An arginine stood out among the leucines, isoleucines and alanines that lined the mostly helical binding site on the target, an HTH merR-type domain-containing protein from Actinomycetes. The starting binder was a 74-residue minibinder with two helices joined by a loop. All structures and binding effects here came from model predictions, and experiments might disagree.

Target sequence: MGELLRIGEVAARAGVSTRTVDFYTSLGLLTPSGRTSGNFRLYEPDVVQRIHAIRRLEADGVALDDIARALRTPDADHLAQLLDQLSQDLHALRAALPSADPEVHGLLTAIATRIRSLVLTALQIATDLSPPV

Starting binder: NEEEEEEEEIEEELYEAEVELVDLFERAYNVAKLLYRALVYGIPIDGEAIAKELKKLAKQIDEKLEEIEEIEKQ

Structure prediction before any mutation:
């Protein structure tokens, strides 16, 4: 049932070049779901929506390396880095909030973006921890 | 005067909503931290319960952000 897509089909559906898809894959932002016997990469169709999410985060000024940590199947080190960055951001936000600093809204938006990345990462991990019953 | 009092009430409402949003952020952070500890120390944890709680918190965060945007439009 899961129709797997080659890189050209992914690029066409996402409205990007195949070079962009390959570049995102090389950075770990996209993960192939399988390979043919000829070693051609195959992707799940939901990769198209993942590309849209990557481009939105990139347009918001998030570094591709940080996006990669948020979107791929994380290991413990990546989750620890996300938690550490969020702890620092939350501390800064609590310090800024009582003064009604005009930058507070920007901080809330940036932290919400990081929280969305954290939630996606944690959902993937939690799904992987749930053994089949 | 009445205009200053209304602006102060809006600013207070905004501040209270922002504090609640920060609390939601910290709760999401703490749930994710629990998951991290389970990975590192091999502690049994209910992954489905964790995912459900994170989805609930994400929804509450989105709703609070919408509330803050509505207050700011006033």
């Amino acid at each position: 049932m899961g129709e797997l897509l080659r890189i050209g089909e992914v690029a066409a559906r996402a409205g990007v070049s195949t070079r962009t898809v390959d570049f995102y894959t090389s950075l770990g932002l996209l993960t192939p779901s399988g390979r043919t016997s000829g070693n051609f990469r195959l992707y799940e169709p939901d990769v198209v929506q993942r590309i849209h999410a990557i481009r939105r985060l990139e347009a918001d000024g998030v570094a591709l390396d940080d996006i990669a940590r948020a979107l791929r199947t994380p290991d413990a080190d990546h989750l620890a880095q996300l938690l550490d960055q969020l702890s620092q951001d939350l501390h800064a936000l609590r310090a800024a909030l009582p003064s009604a600093d005009p930058e507070v809204h920007g901080l809330l938006t940036a932290i919400a973006t990081r929280i969305r990345s954290l939630v996606l990462t944690a959902l993937q991990i939690a799904t992987d921890l749930s053994p089949p019953v | 005067n009445e205009e200053e009092e209304e602006e102060e009430e809006i600013e207070e409402e905004l501040y209270e909503a922002e504090v609640e949003l920060v609390d939601l952020f910290e709760r999401a952070y703490n749930v994710a931290k629990l998951l991290y500890r389970a990975l590192v120390y091999g502690i049994p944890i209910d992954g489905e319960a964790i995912a459900k709680e994170l989805k609930k918190l994400a929804k509450q965060i989105d709703e609070k952000l919408e509330e803050i945007e509505e207050i700011e439009k006033q």

That arginine, target R94, formed a salt bridge with binder E26. The binder's first helix lay along the target from L97 to L129, while its second reached V119, L123 and A126. Each variant carried substitutions in the binder and was compared with the parent, the best design up to that point.

## Variant 1: positions 18, 47 and 72

Together, E18N, G47A and E72M were predicted to leave binding about the same. N18 kept the contacts with target L97 and L108, and A47 settled against target A126. M72 exchanged a hydrogen bond to target H105 for nonpolar packing on it. Small gains and losses may have cancelled, and the starting design remained the parent.

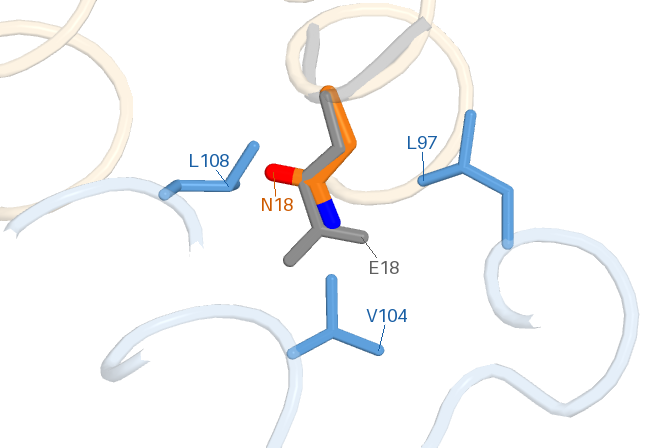
E18N near target L97, V104 and L108, with the old binder overlaid on the new pose, the old side chain gray, the new one orange and target residues blue. The close-ups each come from a single predicted structure, whose polar contacts are dashed; some don't hold up in repeat predictions, and the text doesn't count them.

## Variant 2: position 51

A51M was predicted to boost binding. In the second helix, alanine had only grazed target L123 and A126, whereas methionine packed against L123 and T127. Its long, flexible, nonpolar side chain probably filled space that a methyl group left open. This variant became the parent.

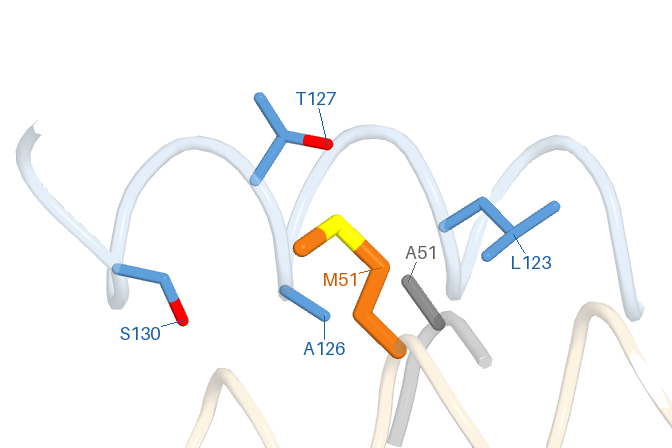
A51M beside target L123, A126, T127 and S130.

## Variant 3: position 39

A large drop in predicted binding followed L39K. Leucine, late in the first helix, had packed on target I125. Lysine touched both I125 and L129, although binder I50 lost contact with target A126. The likely cost was placing a charge against nonpolar side chains, and the substitution was discarded.

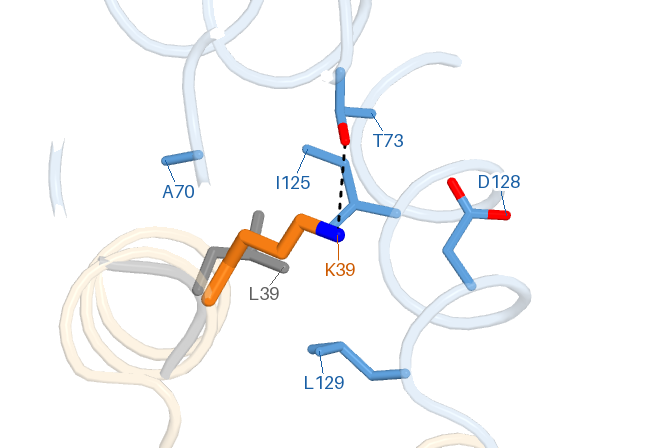
L39K near target A70, I125, D128 and L129, with the old binder overlaid on the new pose.

## Variant 4: positions 29, 32 and 35

The combination of Y29E, A32K and L35F was predicted to diminish binding sharply, and no reliable pose emerged. In the parent, Y29 had covered target L83, L86, S87, L90 and L118. A32 had met target L118, and L35 had met target L79, A122 and I125. Charges and added bulk plausibly disrupted this nonpolar stretch, but their effects could not be separated.

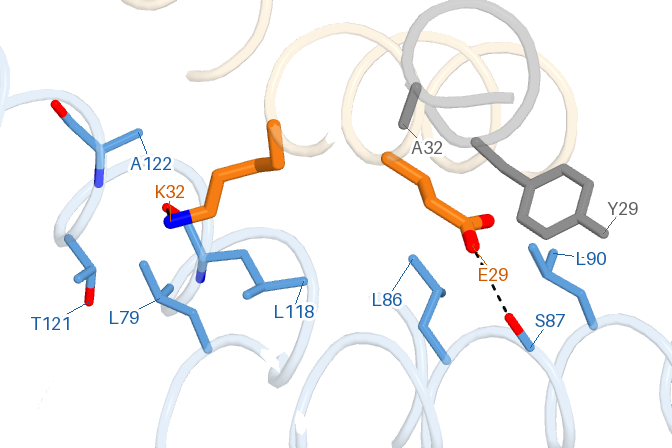
Y29E and A32K with target L79, L86, L90, L118 and A122.

## Variant 5: positions 19, 29 and 58

V19T, Y29T and A58G jointly diminished predicted binding by a wide margin. Threonine at 29 only brushed the target leucines that tyrosine had covered. Position 19 stayed marginal near target L97, and glycine at 58 gave up a faint contact with target V119. Losing the aromatic ring was a plausible cause, though glycine also tends to destabilize helices. The parent was kept.

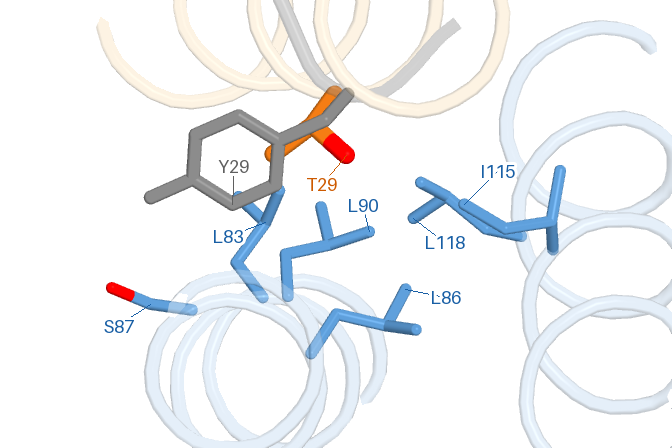
Y29T among target L83, L86, L90, I115 and L118.

## Variant 6: positions 15, 25 and 54

Binding was predicted to fall steeply with Y15I, F25M and L54M. I15 contacted target A100 instead of L97. M25 retained target L90, I111 and I115 but lost L93 and A112, while M54 retained target V119 but lost A122 and L123. Both methionines seemed to fill their sites less completely, though no substitution could be blamed individually. None was carried forward.

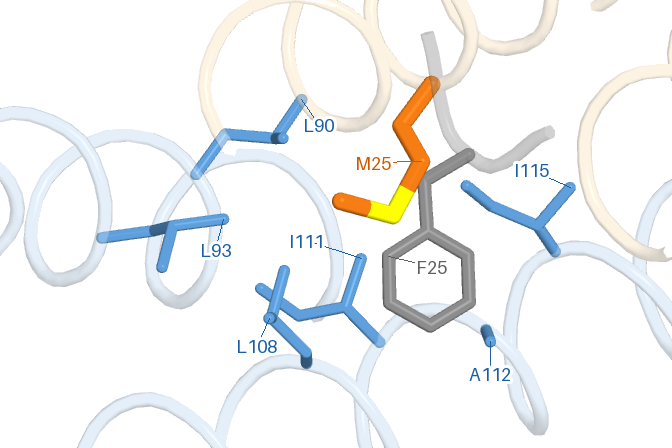
F25M facing target L90, L93, I111, A112 and I115.

## Variant 7: positions 18, 47 and 58

E18Q, G47I and A58L were together predicted to boost binding. Glycine and alanine had scarcely reached the target, but I47 packed on target A126 and L129, and L58 on target R116 and V119. Uncharged Q18 added target L97 to its contact with L108. Elsewhere, binder Y29 gained a hydrogen bond to the backbone of target L83.

Greater nonpolar coverage by the second helix was a reasonable explanation, although the credit belonged to the set. All three substitutions joined M51 in the new parent.

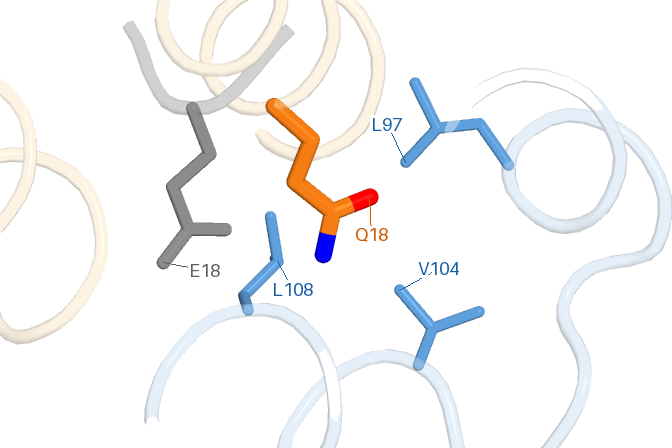
E18Q beside target L97, V104 and L108.

## Variant 8: positions 21, 35 and 39

L21F, L35I and L39A produced a large predicted loss of binding. F21 reached target L93 and L108, while binder F25 lost target L93 and A112. I35 kept leucine's contacts with target A122, I125 and A126, and A39 held target L129 but lost L71. Crowding at one end of the interface and thinner packing at the other could both have contributed. The parent stood.

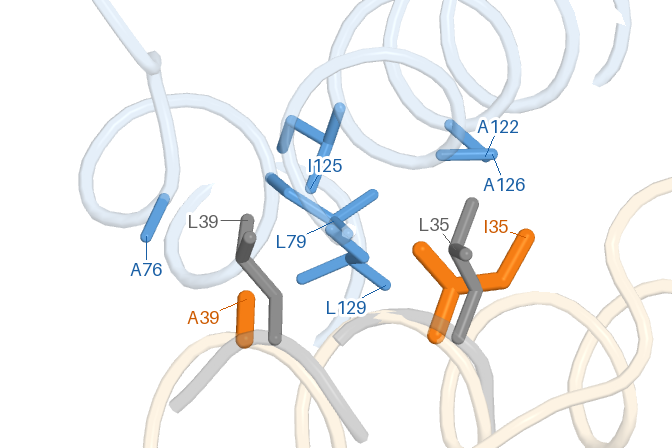
L35I and L39A near target L79, A122, I125, A126 and L129, with the old binder overlaid on the new pose.

## Variant 9: position 21

On its own, L21F was predicted to diminish binding greatly. Leucine had only skimmed target L108, whereas phenylalanine packed on L93, L108 and I111. Once again binder F25 lost target L93 and A112, suggesting that the new ring displaced a better-placed neighbour. This substitution was rejected and could by itself have accounted for a loss of the size seen in variant 8.

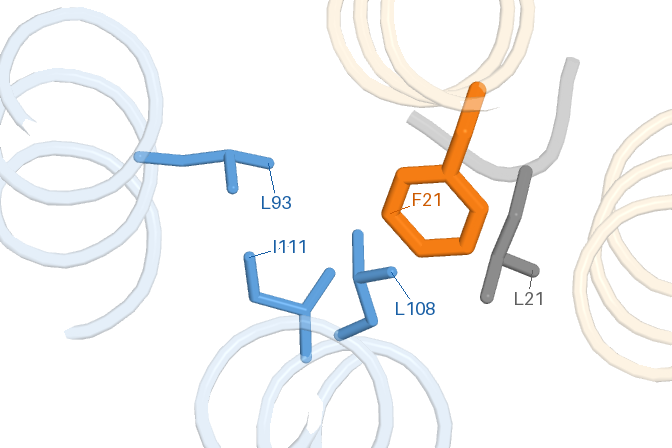
L21F against target L93, L108 and I111.

## Variant 10: position 48

E48K left predicted binding essentially unchanged. Neither glutamate nor lysine held a lasting contact with the target from this second-helix position, which probably explained why reversing the charge was tolerated. The parent kept E48.

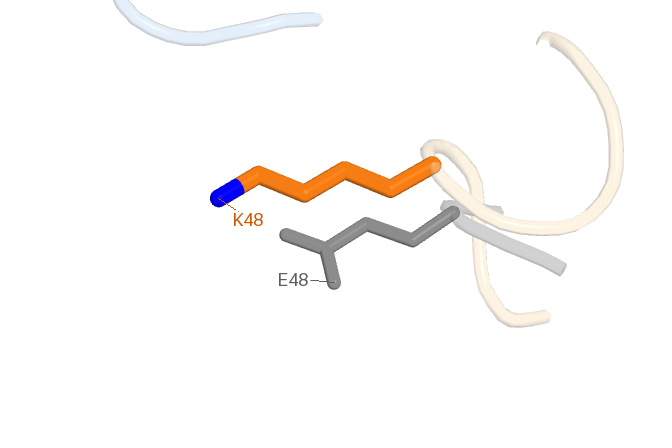
E48K, with no target residue close enough to be drawn.

## Variant 11: positions 23, 25 and 45

With D23Y, F25L and I45L, predicted binding dropped heavily and the complex could not be modelled with confidence. In the parent, D23 had formed a salt bridge with target R94, F25 had sat among target L90, L93, I111, A112 and I115, and loop residue I45 had grazed target D60. Removing the charge and the ring might each have mattered, but neither was isolated here. The set was dropped.

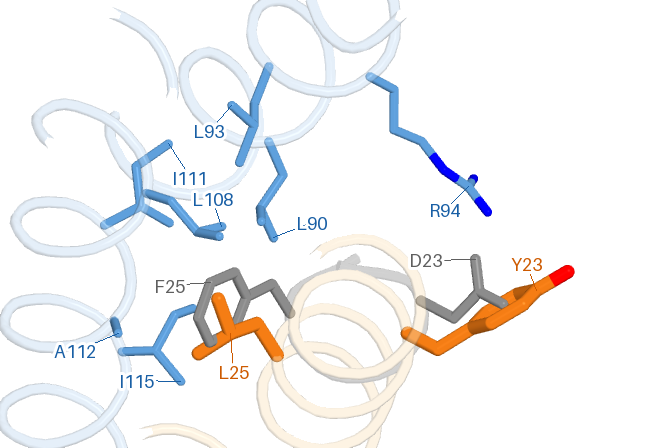
F25L and D23Y with target L90, L93, R94, I111 and I115.

## Variant 12: position 35

L35I alone was predicted to diminish binding. Isoleucine kept target A122 and I125 but lost A126, and binder Y29 lost both its hydrogen bond to target L83 and its packing on L118. Branching nearer the backbone may have altered how the helix sat, even though hydrophobicity was conserved. Leucine was retained.

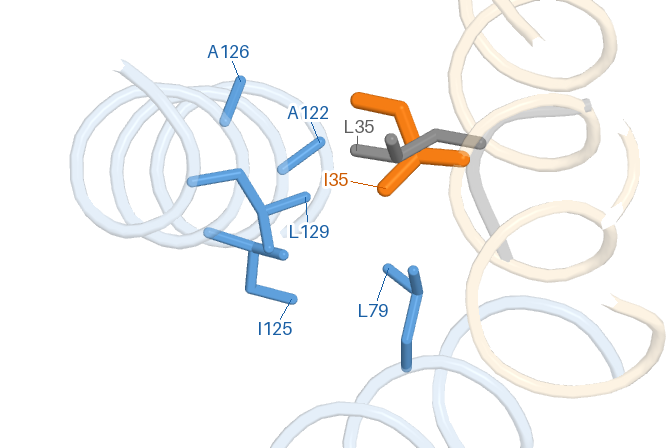
L35I near target L79, A122, I125, A126 and L129.

## Variant 13: position 15

Y15K was predicted to have little effect on binding. Tyrosine had packed on target L97 and P98, while lysine only brushed P98. These contacts at the edge of the interface appeared dispensable, perhaps because a charge there could remain in water. With no gain, the parent stayed as it was.

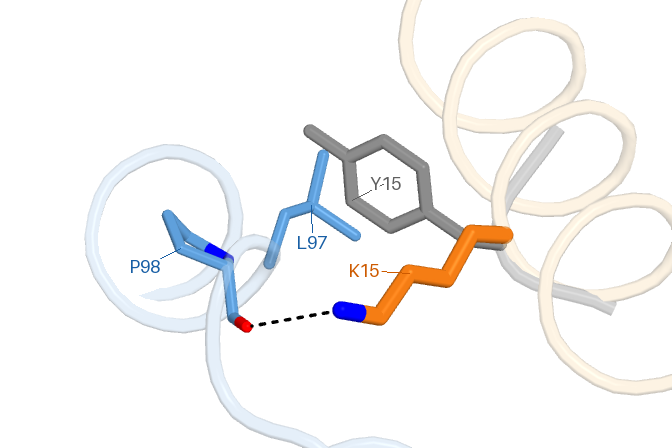
Y15K beside target L97 and P98.

## Variant 14: position 25

F25A was predicted to diminish binding severely. Alanine made only glancing contact with target L86, L90, I111 and I115, leaving most of the ring's site unfilled. New contacts from binder L21, A28 and I61 evidently did not compensate. This single substitution supported an anchoring role for F25, consistent with the losses in variants carrying methionine or leucine there.

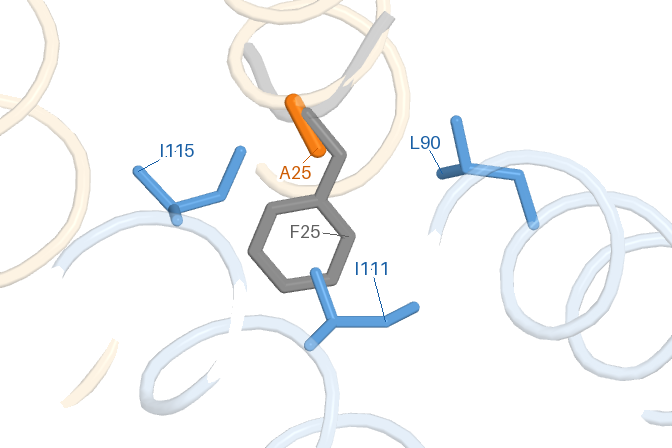
F25A facing target L90, I111 and I115, with the old binder overlaid on the new pose.

## Variant 15: position 36

Predicted binding diminished with Y36F. Phenylalanine kept tyrosine's contacts with target L79, A80 and L83 and added L57, A70 and A76. However, the pose shifted, and binder Y15, Q18 and V22 lost contacts at the far end of the helix. Without its hydroxyl, the ring may have favored a more buried position at the expense of the overall fit. Y36 was kept.

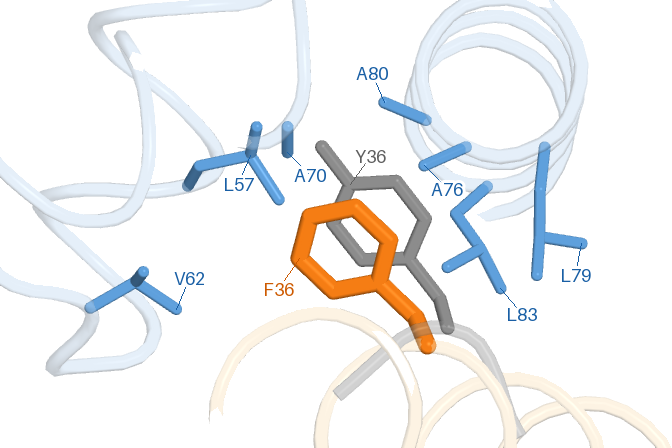
Y36F among target L57, A70, A76, L79, A80 and L83, with the old binder overlaid on the new pose.

## Variant 16: positions 21, 35 and 56

L21F, L35I and K56E were predicted to diminish binding drastically, leaving no dependable pose. In the parent, L21 had grazed target L108, L35 had packed on target A122, I125 and A126, and K56 had made no stable target contact. The first two substitutions had each been unfavorable alone, so the loss revealed little about K56E. None was adopted.

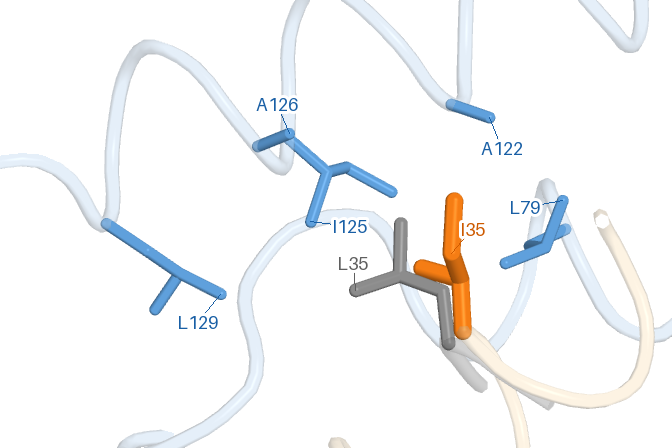
L35I with target L79, A122, I125, A126 and L129.

## Variant 17: position 62

Lengthening an acidic side chain through D62E was predicted to diminish binding. Both residues formed a salt bridge with target R116, so the local contact did not explain the result. Distant contacts changed, including loss of the hydrogen bond from binder Y29 to target L83, which hinted at a small readjustment. D62 was retained.

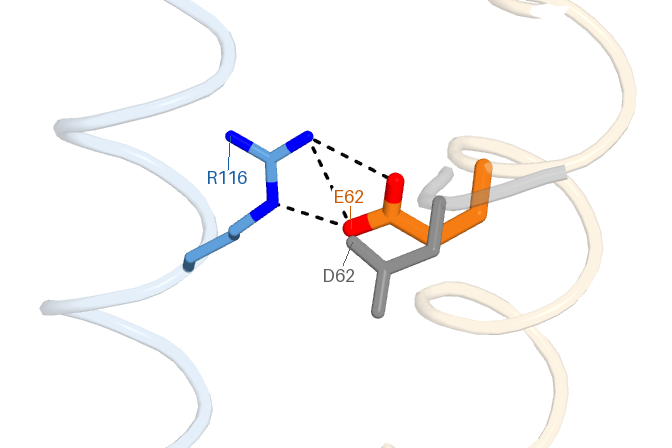
D62E beside target R116.

## The resulting design

Variant 7 was the best design overall, carrying E18Q, G47I, A51M and A58L. It was predicted to bind far better than the starting design, with a confidently modelled interface.

Final binder: NEEEEEEEEIEEELYEAQVELVDLFERAYNVAKLLYRALVYGIPIDIEAIMKELKKLLKQIDEKLEEIEEIEKQ

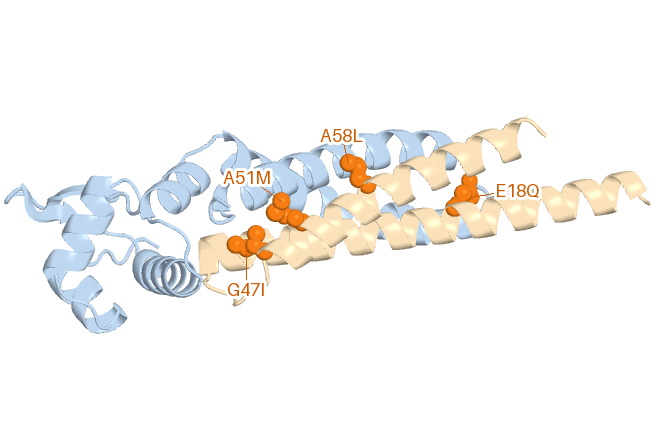
The final complex, with the target pale blue, the binder pale orange and side chains that differ from the start shown as orange spheres.

## What the predictions favored

On the binder's first helix, the predictions favored phenylalanine at 25, set among target L90, L93, I111, A112 and I115, and tyrosine at 36, against target L79, A80 and L83. Leucine was preferred at 35 and 39, facing the target's A122 to L129 stretch. Tyrosine at 29 also appeared important, though it was changed only in combinations.

On the second helix, they favored sizeable nonpolar side chains along the target's R116 to L129 surface. Methionine at 51 had the clearest support, while isoleucine at 47 and leucine at 58 were supported as a set with Q18. Binder D23 and E26 paired with target R94, and aspartate was preferred to glutamate at 62, opposite target R116. Binder positions 15 and 48 tolerated lysine.

The changes to avoid in the binder were shrinking F25, crowding it with a ring at 21, placing lysine at 39, swapping L35 for isoleucine and removing the hydroxyl of Y36. Added contacts tended to improve predicted binding when they filled open space and left these anchors in place.